How can a small protein cover an oily surface while satisfying the charged groups around it? That is the problem posed by this site on a bacterial anti-sigma factor antagonist, where leucines and valines lie among arginines, lysines and glutamates.

Target sequence: MNVQERTYDDIVLIKLDIDRATIKDAEQLKKIFYAKIEQGFKKVIIDLSKVDFIDSTFLGVLVSALKRTINQGGDLKLVGLRQNVRAMFELTRLHRVFEVYTDNNSAINSFK

Starting minibinder, 78 residues: MRYITKAEAEAILKENGVPESYMKEQKKKLREAFIELGFIDPDDDDEEGLTREEFLERQRKNVEEARKNGNLKEYLAQ

In silico complex, binder last:
């Protein structure tokens, strides 16, 4: 799984450079996320702007990551839900659980 | 982001070639995961899903329960 990581002060942005996010990608994201938590990050942005498809397993990992960041006093925010991904979030009623932004700057600024 | 209805979401996925049976399977799998994580009571027929405020409140309760049971580390690792 290709990912791009950027740091903005105490915010880590993880961009998924993949077209489809499935169970194999979910396991890899979980490992990357936990490494960032161990490094002390509490403010996480997951950029899904290149992702055209996700399944319920990957959605479950996103929920687990959210609960972990909330428990540590932070938050996990999403960027760039394409049409199919947005529809999957709505179908599973997850769109209300996350804060979602159209671009990275908006998500970064939401933490200020 | 503007909300869309469940029916609109299903129509979008159908137009993009996602079978209805797959959509049903994905909804079921996620509901099962939420029940296992303690966000949904299996006896509660809530079809609208959680608001963010409800999610945060249930997370606080789940963490407190996991701490009481000595399972906090395992709960957070899921």
């Amino acid at each position: 799984m290709n990912v791009q990581e950027r740091t903005y002060d105490d915010i880590v942005l993880i961009k998924l450079d993949i077209d489809r996010a499935t169970i194999k990608d979910a396991e890899q994201l979980k490992k990357i996320f936990y490494a960032k938590i161990e490094q002390g990050f509490k403010k996480v942005i997951i950029d899904l702007s290149k992702v055209d498809f996700i399944d319920s397993t990957f959605l479950g990992v996103l929920v687990s990551a959210l609960k972990r960041t909330i428990n540590q006093g932070g938050d996990l925010k999403l960027v760039g839900l394409r049409q199919n991904v947005r529809a999957m979030f709505e179908l599973t009623r997850l769109h209300r659980v996350f804060e979602v932004y159209t671009d990275n700057n908006s998500a970064i600024n939401s933490f200020k | 982001m503007r909300y869309i209805t469940k029916a609109e979401a299903e129509a979008i996925l159908k137009e993009n070639g996602v079978p209805e049976s797959y959509m049903k399977e994905q909804k079921k799998k996620l509901r099962e995961a939420f029940i296992e994580l303690g966000f949904i009571d299996p006896d509660d027929d809530d079809e609208e899903g959680l608001t963010r405020e409800e999610f945060l409140e249930r997370q606080r309760k789940n963490v407190e329960e996991a701490r009481k049971n000595g399972n906090l580390k395992e709960y957070l690792a899921q």

Every structure and verdict here comes from prediction rather than measurement. Each trial modifies the reference, the best design so far, and is compared with it. Target residues are labelled as such; all others are the binder's.

## Trial 1: positions 37 and 63

Problem: Is the variant with alanine in place of Leu37 and isoleucine in place of Val63 an upgrade or a downgrade?

Solution: A predicted downgrade, so the reference stays. In helix 2, Ala37 meets target Lys67, and in helix 3, Ile63 meets target Asn71, partners their predecessors only graze. However, Phe55 loses target Val63 and Leu66, a hydrophobic loss that may outweigh these gains.

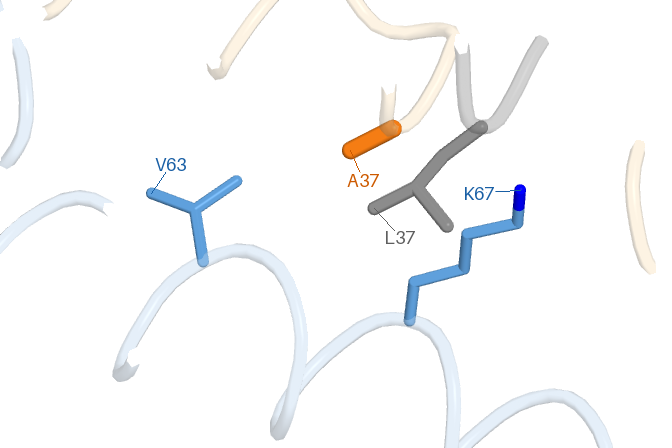
Alanine (orange) in place of Leu37 (gray, old binder overlaid on the new pose), with target Val63 and Lys67 (blue). Here and below, any dashes link polar atoms that lie close in one sampled model; the text counts only contacts that most of the models share.

## Trial 2: positions 30 and 48

Problem: Are methionine in place of Leu30 and aspartate in place of Glu48 likely to strengthen binding?

Solution: No, they are predicted to be neutral, and neither is kept. Met30 retains leucine's helix 2 contacts with target Leu59, Thr92 and Leu94, adding target Ser56. Loop position 48 stays acidic and peripheral. Similar chemistry plausibly gives a similar result.

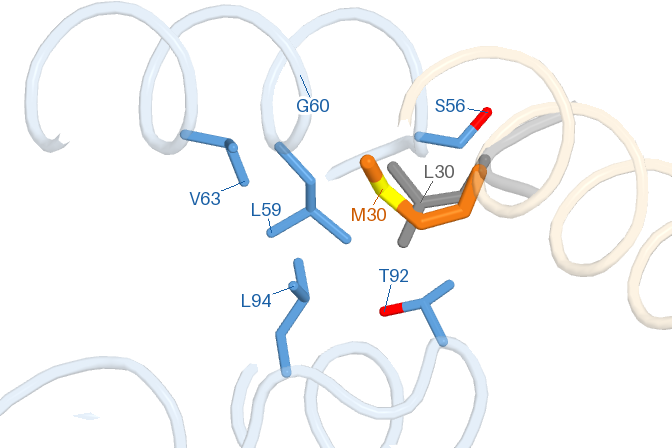
Methionine in place of Leu30, with target Ser56, Leu59, Thr92 and Leu94.

## Trial 3: positions 13, 50 and 55

Problem: Should we worry about arginine in place of Leu13, methionine in place of Leu50 and valine in place of Phe55?

Solution: Yes, binding is predicted to worsen, and the reference stands. In helix 1, Leu13 rests against target Asn84, Ala87 and Met88; arginine trades these for target Leu91. In helix 3, valine loses Phe55's reach to target Val63 and Leu66. Loop position 50 remains marginal. Poorer hydrophobic coverage is a likely cause.

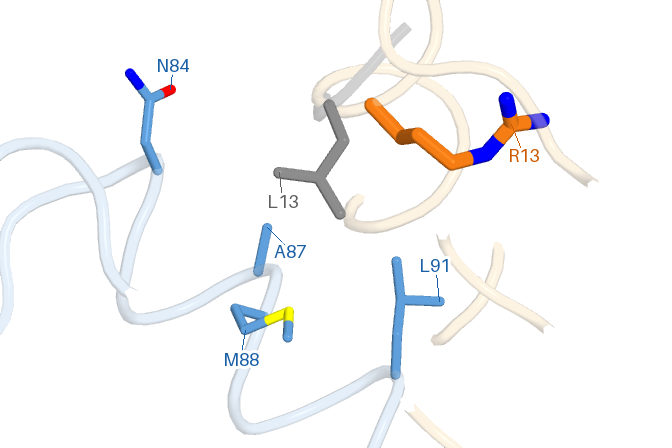
Arginine in place of Leu13, with target Asn84, Ala87, Met88 and Leu91.

## Trial 4: positions 9, 26, 48 and 55

Problem: Do lysine in place of Ala9, methionine in place of Gln26 and leucines in place of Glu48 and Phe55 make an upgrade or a downgrade?

Solution: A large predicted downgrade, which is discarded. The binder cannot be placed reliably, so its new contacts are unknown. Lysine may crowd alanine's spot against target Ala87, Glu90 and Leu91, and methionine cannot reproduce glutamine's hydrogen bonds to target Ser56. The leucines may also contribute.

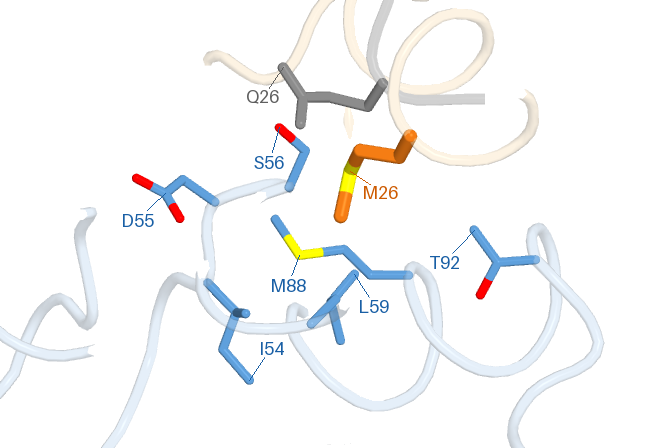
Methionine in place of Gln26, with target Ser56 and Met88.

## Trial 5: positions 6, 13, 22 and 34

Problem: Are glutamines in place of Lys6 and Tyr22, arginine in place of Leu13 and tyrosine in place of Phe34 likely to strengthen binding?

Solution: No, weaker binding is expected, so none is kept. Gln6 adds hydrogen bonds to target Glu90, and Tyr34 keeps phenylalanine's partners. But Gln22 loses target Phe53, and Arg13 again abandons leucine's patch. The polar gains apparently cannot repay the lost packing.

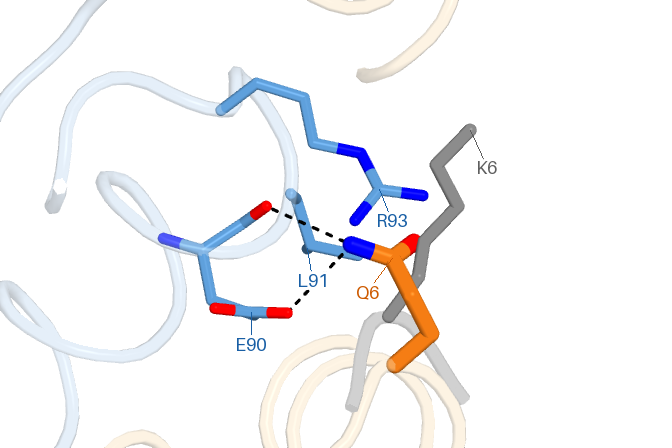
Glutamine in place of Lys6, with target Glu90, Leu91 and Arg93.

## Trial 6: positions 48 and 49

Problem: Might glutamines in place of Glu48 and Gly49 wreck binding?

Solution: Yes, predicted binding worsens sharply, and the reference stays. Gln49 hydrogen-bonds to the backbone of target Arg93, while Gln48 has no lasting partner. Elsewhere, Tyr3, Ala9 and Phe55 each lose some packing. Perhaps this loop needs glycine's flexibility to seat the binder.

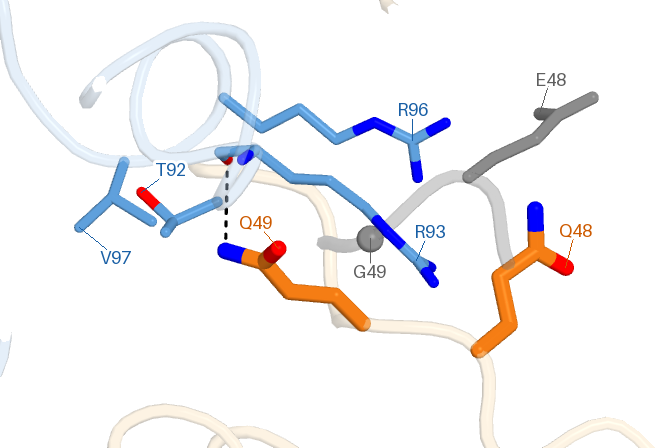
Glutamines in place of Glu48 and Gly49, with target Arg93 and Arg96.

## Trial 7: positions 37 and 56

Problem: Is aspartate in place of Leu37, with methionine in place of Leu56, an upgrade or a downgrade?

Solution: A steep computed downgrade, so both are dropped. Met56 keeps leucine's contact with target Ile70. Asp37 forms a salt bridge with target Lys67, but Tyr75 loses its packing and backbone hydrogen bond to that lysine. The bridge may compete with a more useful arrangement.

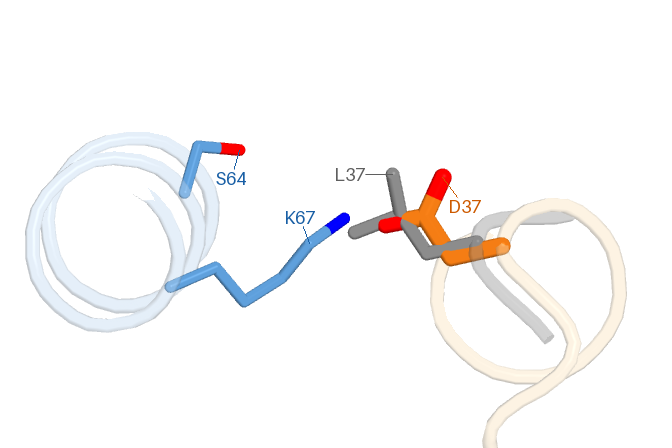
Aspartate in place of Leu37, with target Ser64 and Lys67.

## Trial 8: positions 30 and 59

Problem: Are valine in place of Leu30 and leucine in place of Gln59 likely to strengthen binding?

Solution: Yes, predicted binding improves, and this becomes the reference. Val30 exchanges target Leu59 for target Ser56 while keeping target Thr92 and Leu94. In helix 3, Leu59 gives up glutamine's hydrogen bond to the backbone of target Lys67 but lies against both that residue and target Ile70. Their hydrocarbon surfaces may suit leucine, though either replacement could be responsible.

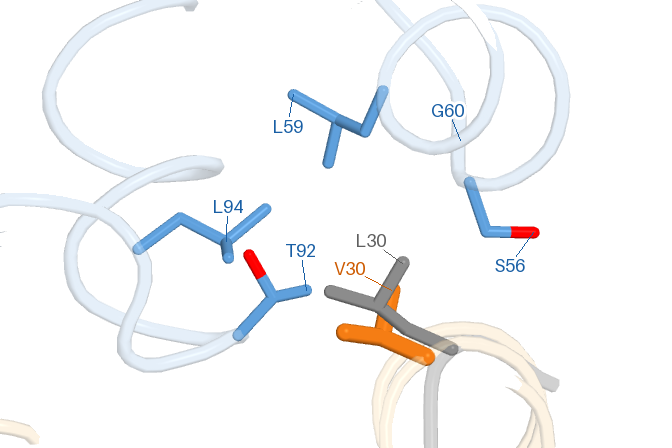
Valine in place of Leu30, with target Ser56, Leu59, Thr92 and Leu94.

## Trial 9: positions 10 and 22

Problem: Are tyrosine in place of Glu10 and methionine in place of Tyr22 cause for concern?

Solution: Yes, modelled binding is far worse, and neither is retained. Position 10 still touches target Leu91, and position 22 target Phe53, so the contacts do not explain the drop. Losing an aromatic pairing at position 22 is one possibility.

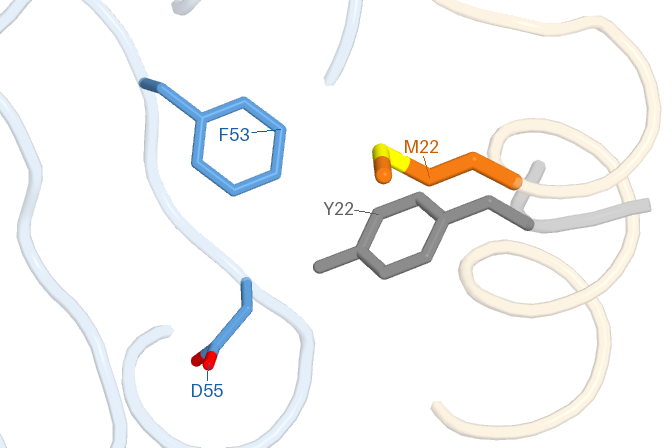
Methionine in place of Tyr22, with target Phe53 and Asp55.

## Trial 10: positions 6 and 50

Problem: Do tyrosine in place of Lys6 and aspartate in place of Leu50 upgrade or downgrade the design?

Solution: The prediction is a downgrade, leaving the reference unchanged. Tyr6 swaps a like-charge encounter with target Arg93 for a hydrogen bond, which looks attractive. Yet Asp50 only skims target Arg96, and nearby Arg52 loses its backbone hydrogen bond to that residue. A disturbed loop could be the cost.

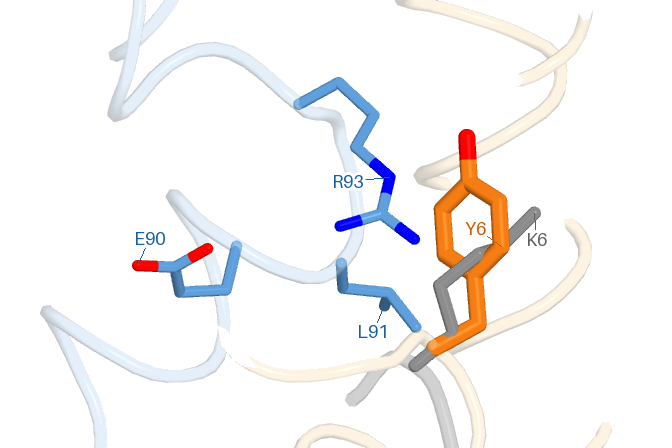
Tyrosine in place of Lys6, with target Glu90, Leu91 and Arg93.

## Trial 11: positions 2, 34 and 48

Problem: Is binding likely to strengthen with lysine in place of Arg2, leucine in place of Phe34 and lysine in place of Glu48?

Solution: Yes, that is the prediction, and all three enter the reference. Lys2's backbone hydrogen-bonds to target Arg86, although positions 48 and 49 lose their bonds to target Arg96. Leu34 still covers target Val63 and Leu94, and Val30 gains target Leu59. A smaller side chain may let helix 2 settle, but its effect is not isolated.

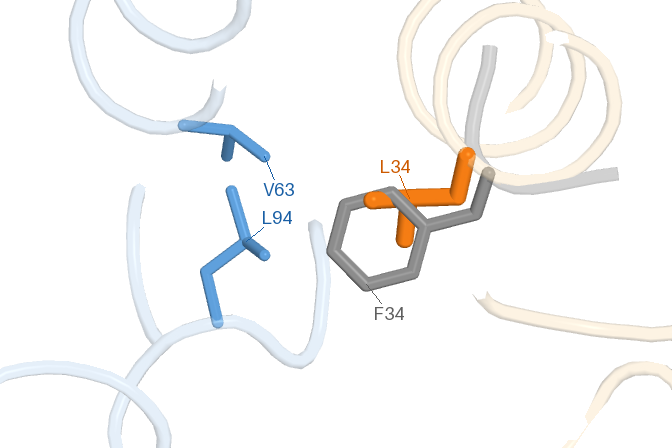
Leucine in place of Phe34, with target Val63 and Leu94.

## Trial 12: positions 27, 44, 50 and 56

Problem: Should we worry about arginine in place of Lys27, phenylalanine in place of Asp44 and isoleucines in place of Leu50 and Leu56?

Solution: No, binding is expected to improve, and this becomes the reference. Arg27 keeps lysine's contact with target Leu91 and adds a hydrogen bond to its backbone. Position 44 still has no steady partner, and both isoleucines touch more lightly than the leucines, yet the backbones of Lys48 and Gly49 now bond to target Arg96. These hydrogen bonds may explain the joint gain.

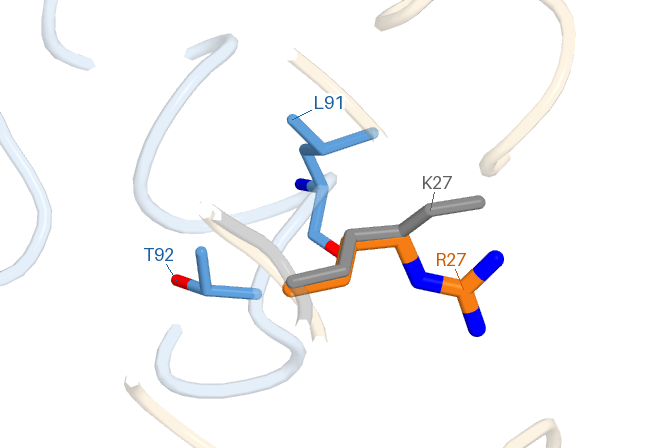
Arginine in place of Lys27, with target Leu91 and Thr92.

## Trial 13: positions 26 and 52

Problem: Are lysines in place of Gln26 and Arg52 an upgrade or a downgrade?

Solution: A large predicted downgrade, so neither stays. Lys26 loses the hydrogen bonds to target Ser56 and the contact with target Met88. Lys52 preserves salt bridges to target Asp75 and Glu99 but loses arginine's bond to the backbone of target Val97. Hydrogen-bond geometry seems to matter beyond charge alone.

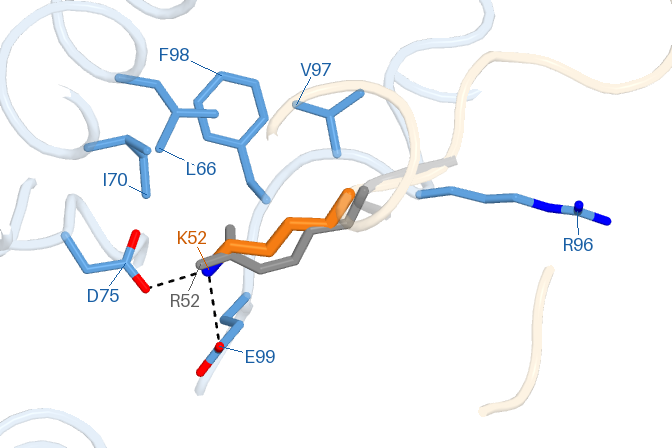
Lysine in place of Arg52, with target Asp75, Arg96, Val97 and Glu99.

## Trial 14: positions 47 and 77

Problem: Are arginine in place of Glu47 and serine in place of Ala77 likely to strengthen binding?

Solution: No, the computed effect is about neutral, and the reference stands. Loop position 47 bonds to target Arg93 through its backbone, which may explain why charge reversal is tolerated. In helix 4, Ser77 loses alanine's backbone bond to target Tyr34 with little apparent net cost.

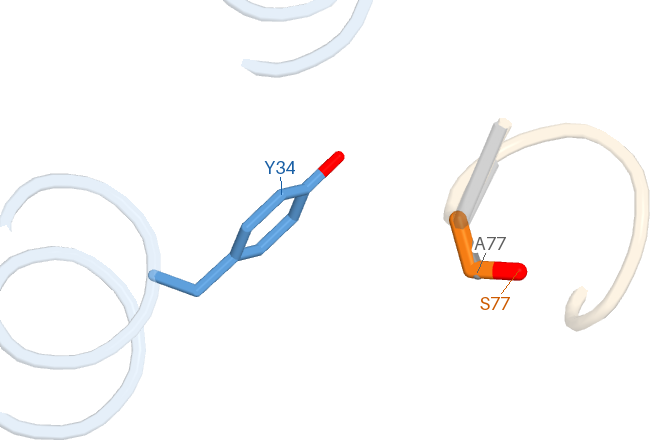
Serine in place of Ala77, with target Tyr34.

## Trial 15: positions 6, 39, 46 and 77

Problem: Might binding suffer with arginine in place of Lys6, tyrosine in place of Phe39, glutamate in place of Asp46 and glutamine in place of Ala77?

Solution: Yes, it is predicted to suffer greatly, and the set is dropped. Arg6 brings positive charge close to target Arg93, while Tyr39 loosens phenylalanine's contact with target Lys67. Contacts at positions 46 and 77 are unchanged. Repulsion and lost packing, including Leu34's against target Val63, may both contribute.

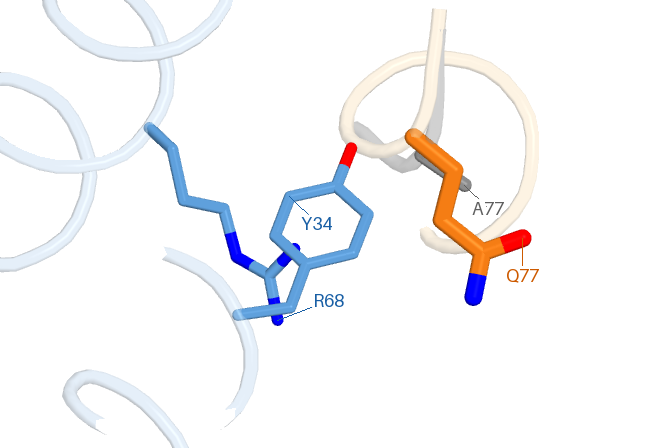
Glutamine in place of Ala77, with target Tyr34 and Arg68.

## Trial 16: positions 3, 26, 27 and 46

Problem: Do glutamates in place of Tyr3 and Asp46, lysine in place of Gln26 and leucine in place of Arg27 make an upgrade or a downgrade?

Solution: A predicted downgrade, so the reference holds. Glu3 gains salt bridges to target Arg93 and Arg96 but sits near the like-charged target Glu90, while Glu46 stays peripheral. Lys26 and Leu27 forfeit hydrogen bonds to target Ser56 and Leu91 respectively, possibly outweighing the new bridges.

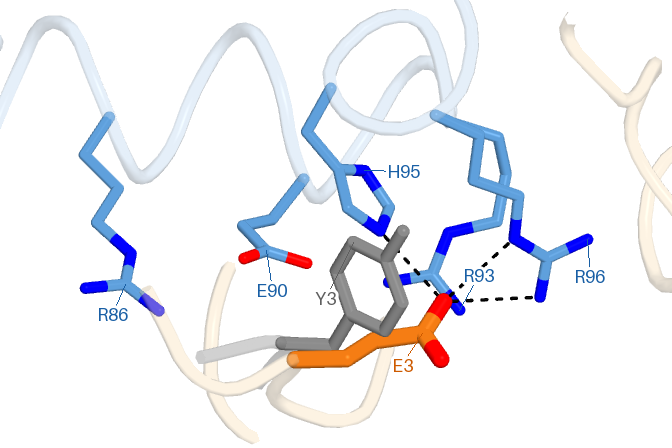
Glutamate in place of Tyr3, with target Glu90, Arg93, His95 and Arg96.

## What the target asks of a binder

The overall best is the design from trial 12, which also carries the replacements from trials 8 and 11 and is predicted to bind far better than the start.

Final sequence: MKYITKAEAEAILKENGVPESYMKEQRKKVREALIELGFIDPDFDDEKGITREEFIERLRKNVEEARKNGNLKEYLAQ

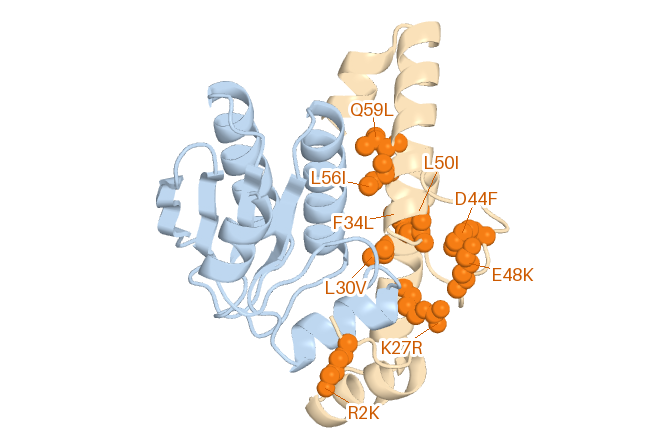
The final complex, with the target pale blue, the binder pale orange and side chains that differ from the start as orange spheres.

The predictions favor a hydrophobic center: Leu13 against target Ala87, Met88 and Leu91, aliphatic Val30 and Leu34 around target Leu94, and Leu59 beside target Ile70. They also favor aromatic rings at Tyr22, facing target Phe53, and Phe55, spanning target Val63, Leu66 and Val97.

Around that center, they favor well-placed polar groups: Gln26 bonding to target Ser56, Arg27 to the backbone of target Leu91, and Arg52 to target Asp75 and Glu99, with the Gly49 loop offering its backbone to target Arg96.

Because replacements come in groups, the cautions are inferences. The predictions argue against putting arginine at position 13, replacing Lys6, Gln26 or Gly49, shrinking Leu37 or Phe55, removing the ring of Tyr22, and gaining a salt bridge at the expense of existing hydrogen bonds.